Q: The target is the crossover junction endodeoxyribonuclease RuvC from Planctomycetota. How can a small protein satisfy a site that mixes an exposed strand edge, greasy patches and charges of both signs?

The target sequence is: MGSRWRKQSTAQRLDGARVNRPTADHALVLGIDPGSAITGYAVVEVNARGDASLVEAGALRLKRSETLTQRLAALASDMDALFQEHAFTHIAVETIFSHPSHVQSALQMGHARGVVLLAAARAHVELIELAPAEVKKAICGNGRATKEQMQQAVTMQCGLAKPPTPHDVADAIAIALTASRRLKLLA

The starting 64-residue minibinder is: SNRYRWYRAGETREQKLADRDQAAYFRDIMEEVGDVDSLTPEEYSESEREAIYEVKEDYLLLVA

Folding the sequences together gives this model.
């Protein structure tokens, strides 16, 4: 019973009369920014008052000496370790932006994103998808914020001693914070 | 050992440097790269170069 996925309703949306709507007085949100070589991650805790605080943030690296399948297996292993270390209630990712100018990078990001989503599904963690402009607007007040603006905003809002590096870490924190601030919790 | 922990609430830098998985990550990166000053965009993405520079700072403290 540790899963937050609705086993019966993944293929359709049912009203609340049959499907229990889980509500909690606490949330632990994993924000993920999948990249071609670096995946940013951030863990944000939300208390009953709705206060969000950063618990952990960092990067998952894909080694150049490994084949595609080896790199994806390593990413899956890193995701499993995160799920074993933290009792996540939600995972947050950005929606895929179509038609990027660099097709190979877009494919690599798609592979990484698929591994992340599969790991979350197997762990029965609830998925939150956010538009990139939505995240930028929520964190920076500007849907077209730059990478530097995002890093600065995250630093200020989380009270960090220095801007997160690589920028993928800042993006993951922004994703986790945006998702966390939209959750409804029992008070 | 593919995870770099940039931040953890309540963790001191001393505790991070004493973490065997983090220390192994720092060493693996520095051994792979060799000469940090010769990183090129053809070999390393912007995100990778930023990550390598961050790890170098921790690595130098580890081996000091």
């Amino acid at each position: 019973m540790g899963s937050r996925w609705r086993k019966q309703s993944t293929a359709q949306r049912l009203d609340g009369a049959r499907v229990n709507r889980p509500t909690a007085d606490h949330a632990l949100v994993l924000g993920i920014d999948p990249g071609s070589a670096i995946t940013g991650y951030a863990v944000v805790e939300v208390n009953a008052r709705g206060d969000a605080s950063l618990v952990e943030a960092g990067a998952l690296r894909l080694k150049r000496s490994e084949t595609l399948t080896q790199r994806l297996a390593a990413l899956a292993s890193d995701m499993d370790a995160l799920f074993q270390e933290h009792a996540f209630t939600h995972i947050a990712v950005e929606t895929i932006f179509s038609h990027p100018s660099h097709v190979q990078s877009a494919l690599q990001m798609g592979h990484a994103r698929g591994v992340v989503l599969l790991a979350a599904a197997r762990a029965h963690v609830e998925l939150i998808e956010l538009a990139p402009a939505e995240v930028k607007k929520a964190i920076c007040g500007n849907g077209r914020a730059t990478k530097e603006q995002m890093q600065q905003a995250v630093t200020m809002q989380c009270g960090l001693a220095k801007p997160p590096t690589p920028h993928d870490v800042a993006d993951a924190i922004a994703i986790a914070l945006t998702a966390s601030r939209r959750l409804k919790l029992l008070a | 050992s593919n995870r770099y922990r940039w931040y953890r609430a309540g963790e001191t830098r001393e505790q991070k440097l004493a973490d065997r998985d983090q220390a192994a990550y720092f060493r693996d990166i520095m051994e792979e790269v060799g000469d940090v000053d010769s990183l090129t965009p053809e070999e390393y993405s912007e995100s990778e170069r930023e990550a390598i520079y961050e790890v170098k700072e921790d690595y130098l403290l580890l081996v000091a």

A: It has to pair backbone with backbone, cover nonpolar surface and leave charges either partnered or in water. The starting binder lays its strand along target V55 to R61, while its second helix faces target R61 and its third lies near target P166. All structures and binding outcomes here are predictions from a modeled interface, not measurements.

Q: What happens to binding in the first trial, E54K?

A: It likely goes down. In the binder's third helix, E54 forms a salt bridge with target K162, whereas lysine only rests against target T165. Placing a positive charge near K162 may be the cost.

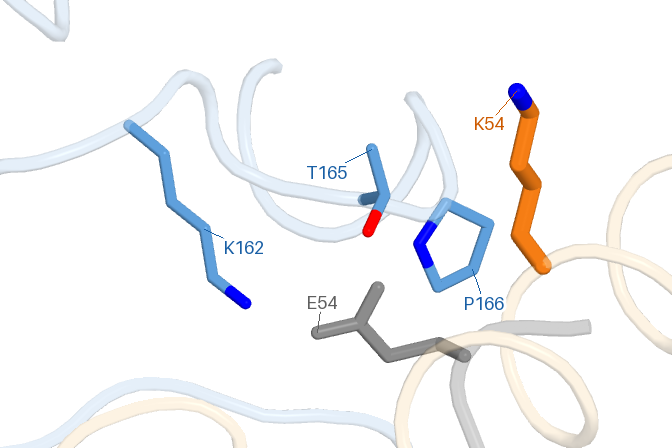
E54K beside target K162, T165 and P166, with the old side chain gray, the new one orange and target residues blue. Each close-up shows one of several predicted models, with close polar atoms joined by dashes; some don't hold up in repeat predictions, and the text doesn't count them.

Q: Claim: R3F makes a better binder than the start. Agree or disagree?

A: Disagree; it is predicted to bind worse. On the binder's strand, R3 lies against target Y41, L60 and L82 and pairs its charge with E56 and E85. Phenylalanine touches target L60, D78, A81 and L82, but gives up Y41 and the salt bridges.

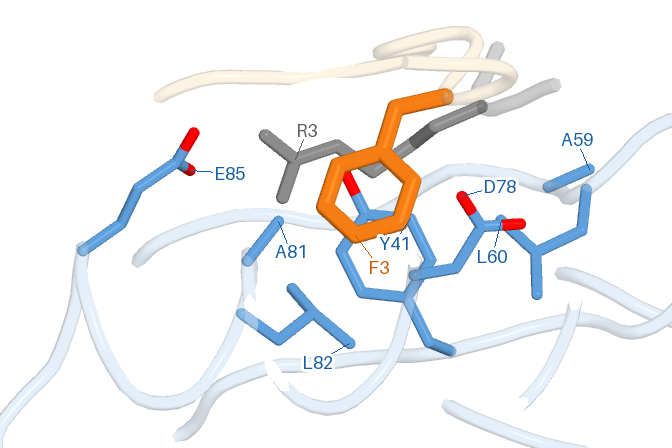
R3F among target Y41, L60, D78, A81, L82 and E85.

Q: Before I put Y7I on the order sheet, does it hurt binding?

A: Yes, predicted binding suffers badly. Binder Y7, also on the strand, spreads over target L54, V55, E56 and L160. Isoleucine keeps the backbone hydrogen bond to target A57 but packs only against that residue. A short, branched side chain apparently cannot cover what the ring covers.

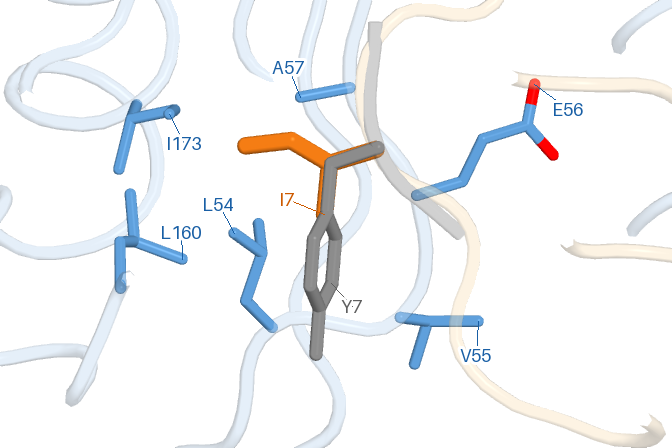
Y7I with target L54, V55, E56, A57 and L160.

Q: Does I29L tend to improve or spoil binding?

A: It is predicted to improve it, so I29L becomes the working design. Both isomers lean on target R61 from the binder's second helix, and the contacts do not explain the gain. Leucine generally suits helices better, which might contribute.

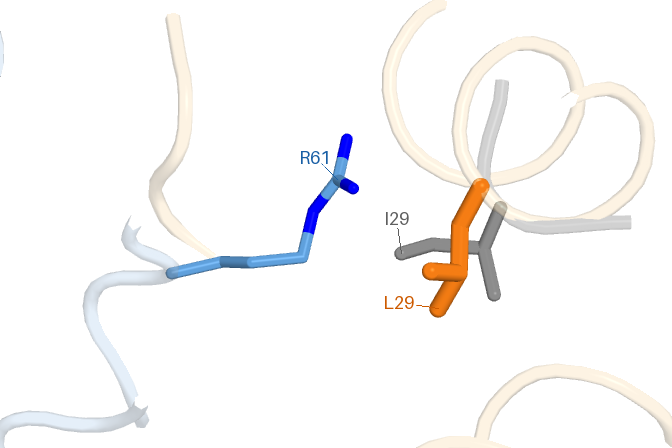
I29L next to target R61.

Q: Does W6F make the binder bind better?

A: No, modeled binding is far worse. From the binder's strand, W6 nestles against target L160, K162, P163, P164 and V169. Phenylalanine retains V169 and the backbone bond to target A57, but otherwise shifts to G58, A59 and P166. The larger indole is probably needed to fit this proline-rich loop.

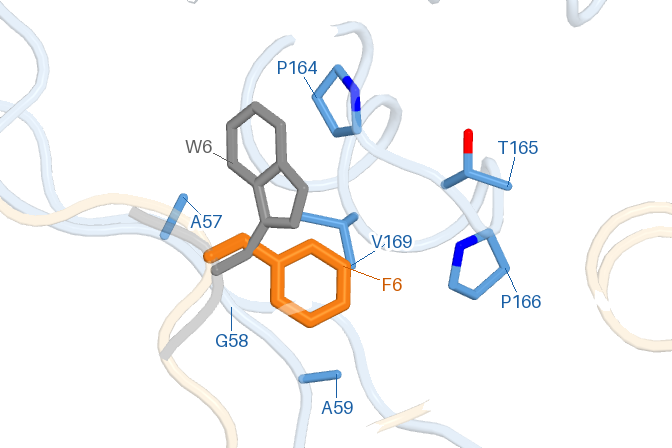
W6F with target A57, G58, A59, P164, P166 and V169.

Q: What happens to binding with A51L?

A: It likely goes up, and the change joins I29L in the working design. Alanine in the third helix touches only target P166, while leucine also reaches target R61. Binder E48 gains a salt bridge to R61, although binder N2, Y25 and L29 lose their packing against it. The bigger side chain plausibly fills spare room.

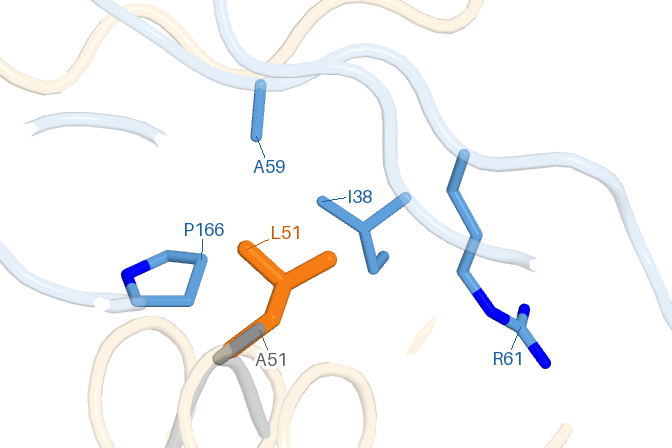
A51L among target I38, A59, R61 and P166.

Q: Claim: E43D/S47Y beats the working design. Agree or disagree?

A: Disagree; it is expected to bind far worse. Binder loop residue E43 hydrogen-bonds through its backbone to target R64, which aspartate hardly contacts. In the third helix, S47 sits against target I38 and hydrogen-bonds to D168, while tyrosine trades both for contact with target H167. The ring may be too bulky, but this trial cannot apportion the blame.

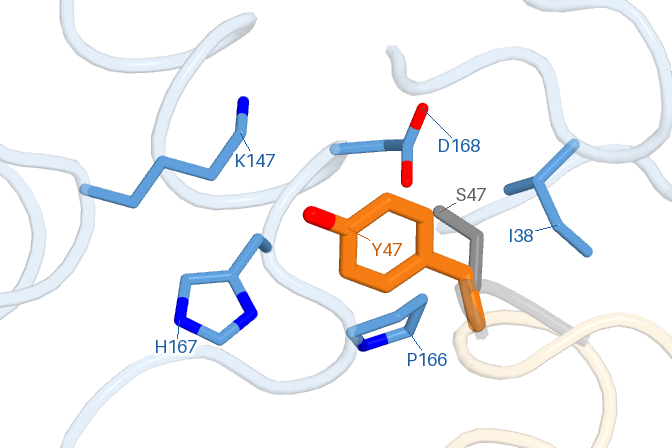
S47Y with target I38, K147, P166, H167 and D168.

Q: Before I order R3I, does it hurt binding?

A: No, it is predicted to be essentially neutral, and R3 stays. Isoleucine loses arginine's salt bridges and its hydrogen bond to target Y41, yet packs against Y41, L60, D78 and L82. Binder R8 picks up a salt bridge with target E85, which may help compensate.

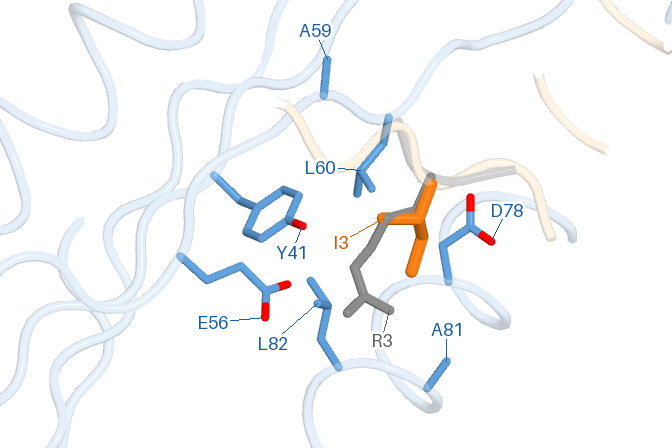
R3I among target Y41, E56, L60, D78 and L82.

Q: Does S45L/L51M tend to improve binding or spoil it?

A: In the predictions it spoils it. Binder loop position 45 only grazes the target around A37, before and after. Methionine at 51 keeps target R61 and P166 and adds I38, while binder S47 loses I38 and binder E50 loses a hydrogen bond to target H167. Methionine may disturb its neighbors, though either change could be responsible.

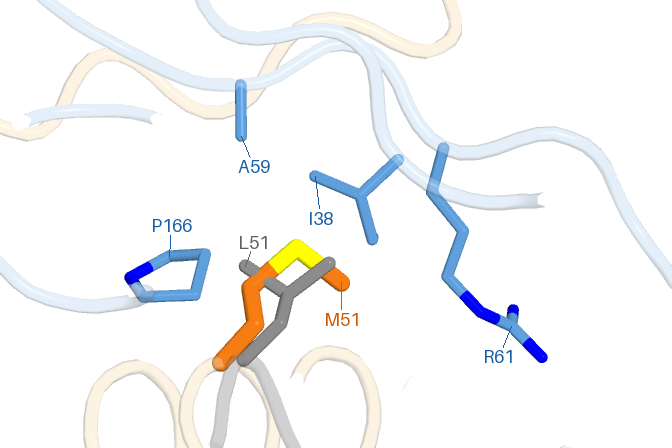
L51M among target I38, A59, R61 and P166.

Q: Does E50Q/E54Y bind any better?

A: No, computed binding stays about the same, and neither change is kept. In the third helix, glutamine holds on to target P166 and removes a negative charge near target D168, but loses hydrogen bonding to H167. Tyrosine replaces the salt bridge to target K162 with packing. Gains and losses may cancel.

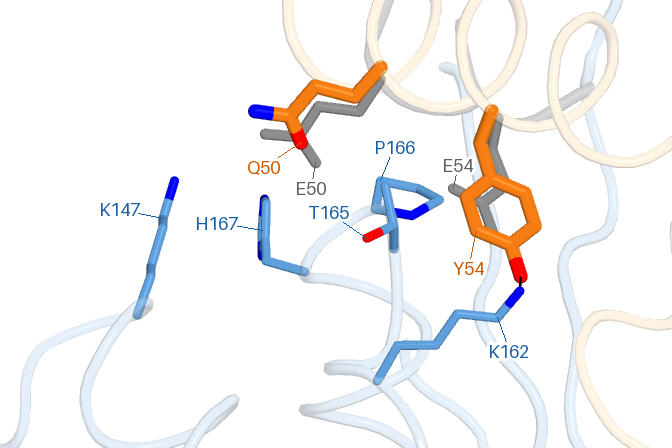
E50Q/E54Y with target K147, K162, T165, P166 and H167.

Q: What happens to binding with E43G?

A: It likely stays put, so the working design keeps E43. This loop residue hydrogen-bonds to target R64 through its backbone, and glycine does the same, suggesting that the side chain is dispensable.

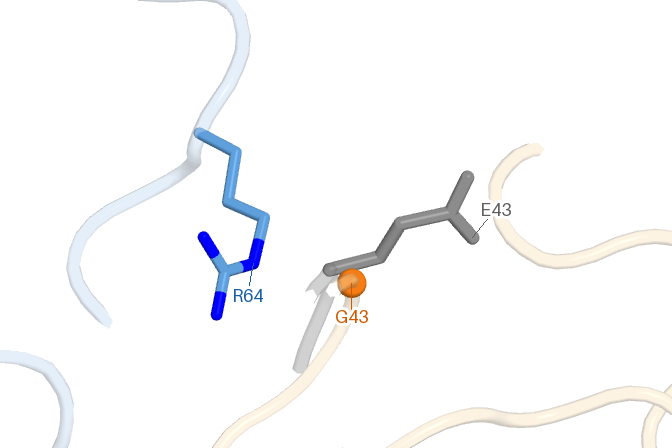
E43G next to target R64.

Q: Claim: E50S is a better binder than the working design. Agree or disagree?

A: Disagree; it is predicted to be about equal and is set aside. Like glutamine, serine retains target P166 without hydrogen bonding to H167. Relief from repulsion by target D168 could offset that loss, as could a new bond from binder S47 to H167.

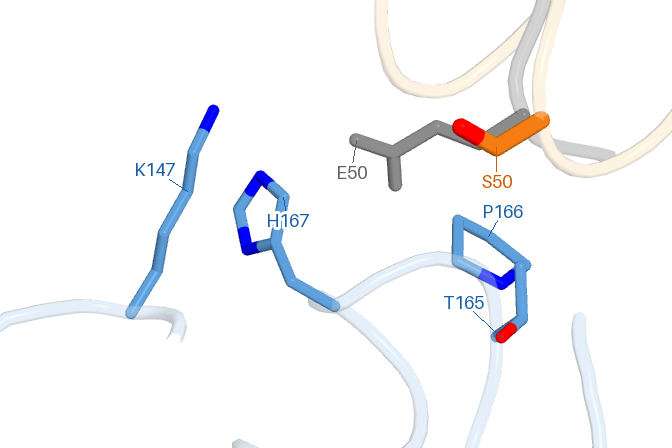
E50S with target K147, T165, P166 and H167.

Q: Before E54A goes on the order sheet, does it hurt binding?

A: No, it is essentially neutral in the model, though not adopted. Alanine gives up the salt bridge to target K162 and scarcely reaches T165, but binder E57 takes over the pairing with K162. This suggests that lysine's trouble here is its positive charge more than the missing glutamate.

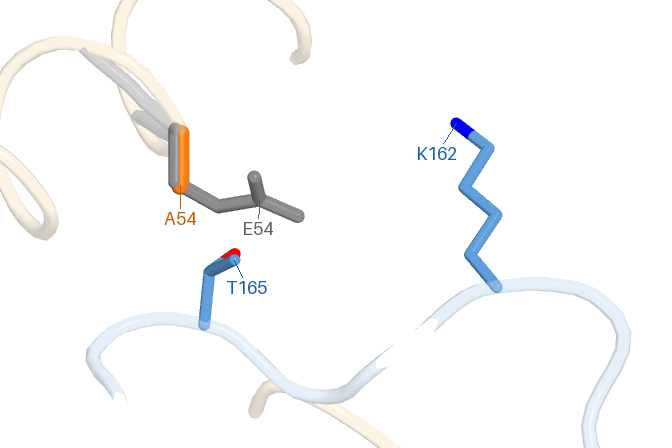
E54A beside target K162 and T165.

Q: Would R3Y tend to improve or spoil binding?

A: It is predicted to do neither, and R3 remains. Tyrosine lies against target Y41, L60, D78 and L82 and hydrogen-bonds to E85, which also pairs with binder R8. Unlike phenylalanine, it keeps Y41 and a polar link to E85. That may explain the difference, although phenylalanine is judged in an earlier design.

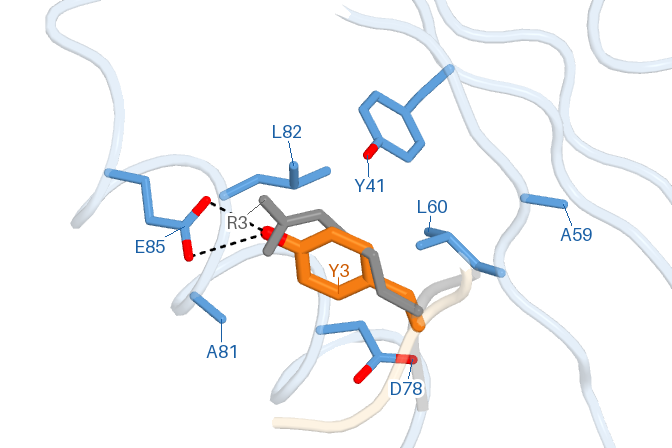
R3Y among target Y41, L60, D78, L82 and E85.

Q: Does the combination R3I/E54A make binding better?

A: No, expected binding stays about the same, and the working design is unchanged. Both positions lose their salt bridges, and binder W6 loses contact with target V169. Binder R8 and E57 pair with target E85 and K162 respectively, so nearby charges seem able to stand in at both places together.

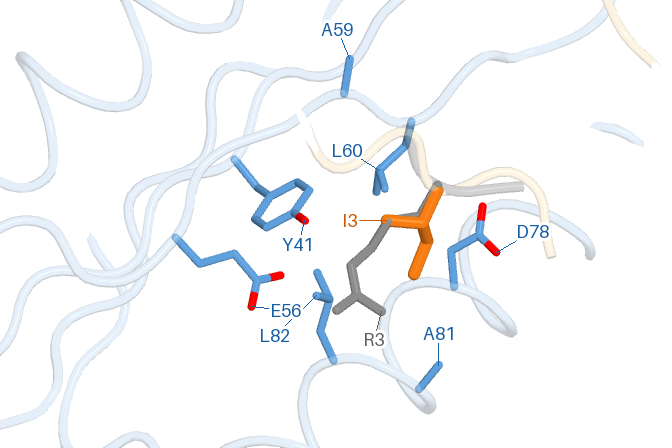
R3I, from R3I/E54A, with target Y41, E56, L60, D78 and L82.

Q: What happens to binding with R3L?

A: It likely stays put, and the change is not carried forward. Leucine covers target Y41, L60 and L82, with no replacement salt bridge appearing elsewhere. Packing across this patch therefore looks sufficient at binder position 3, even without a charge.

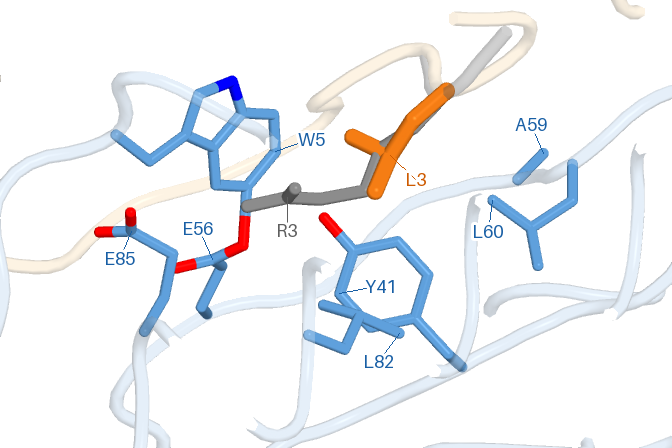
R3L among target Y41, E56, L60, L82 and E85.

Q: Claim: Y44W binds better than the working design. Agree or disagree?

A: Disagree; the prediction is about equal, so Y44 stays. Either ring rests against target R64 from the binder's loop. Binder L29 regains contact with target R61, but neither that nor the larger ring brings an evident benefit.

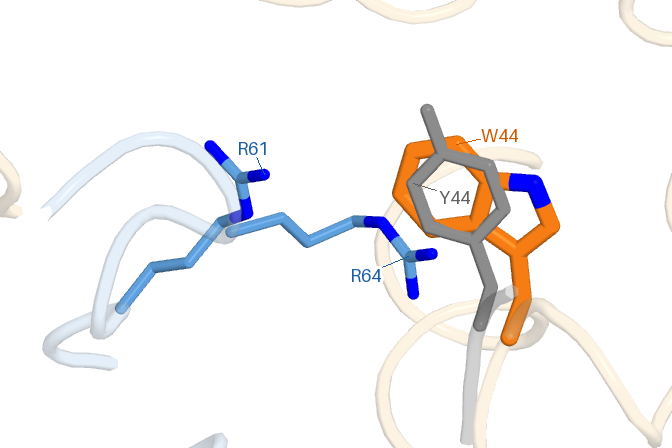
Y44W with target R61 and R64.

Q: Before I order Y25F/F26I, does it hurt binding?

A: No, it is predicted to help, and both changes enter the working design. In the second helix, Y25 only brushes target R61, whereas phenylalanine settles against it. Binder N2 also gains packing with R61, while binder L51 loses it. Position 26 has no consistent target contact with either side chain. Removing the hydroxyl may let the ring fit better, but an indirect effect of F26I cannot be excluded.

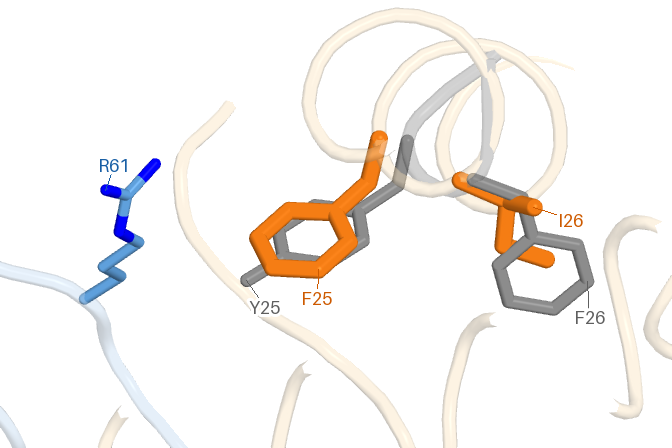
Y25F/F26I with target R61.

Q: Which design is best overall?

A: The one carrying Y25F/F26I/I29L/A51L, which is predicted to bind far better than the start and has a confidently modeled interface.

Its sequence is: SNRYRWYRAGETREQKLADRDQAAFIRDLMEEVGDVDSLTPEEYSESERELIYEVKEDYLLLVA

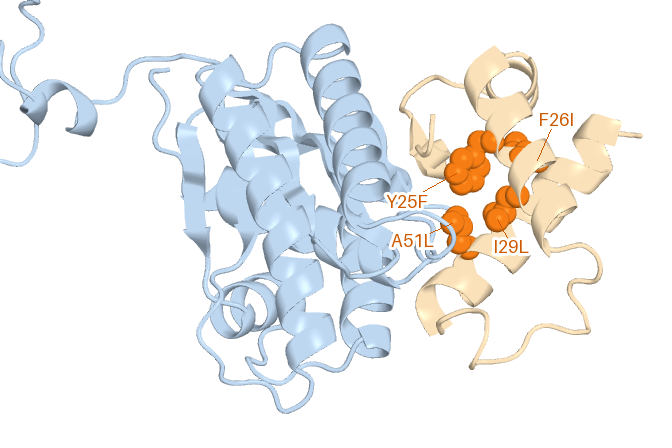
The whole final complex, with the target pale blue, the binder pale orange and side chains that differ from the start as orange spheres.

Q: So what does this target want from a binder?

A: The predictions favor a strand paired with the target's exposed edge and carrying large aromatics: binder W6 against the proline-rich loop, and Y7 across target L54 to E56 and L160. Binder position 3 accepts arginine, isoleucine, leucine or tyrosine, all of which cover target Y41, L60 and L82.

On the helices, they favor nonpolar side chains toward target R61 and P166: leucine at binder positions 29 and 51, and F25, accompanied by I26 away from the interface. The acidic side chains of binder E43, E50 and E54 each look replaceable.

They argue against shrinking the aromatics as in W6F or Y7I, against phenylalanine at binder position 3, and against lysine at 54, near target K162. E43D/S47Y and S45L/L51M are disfavored as pairs, so a small polar residue at 47 and leucine at 51 are the cautious choices.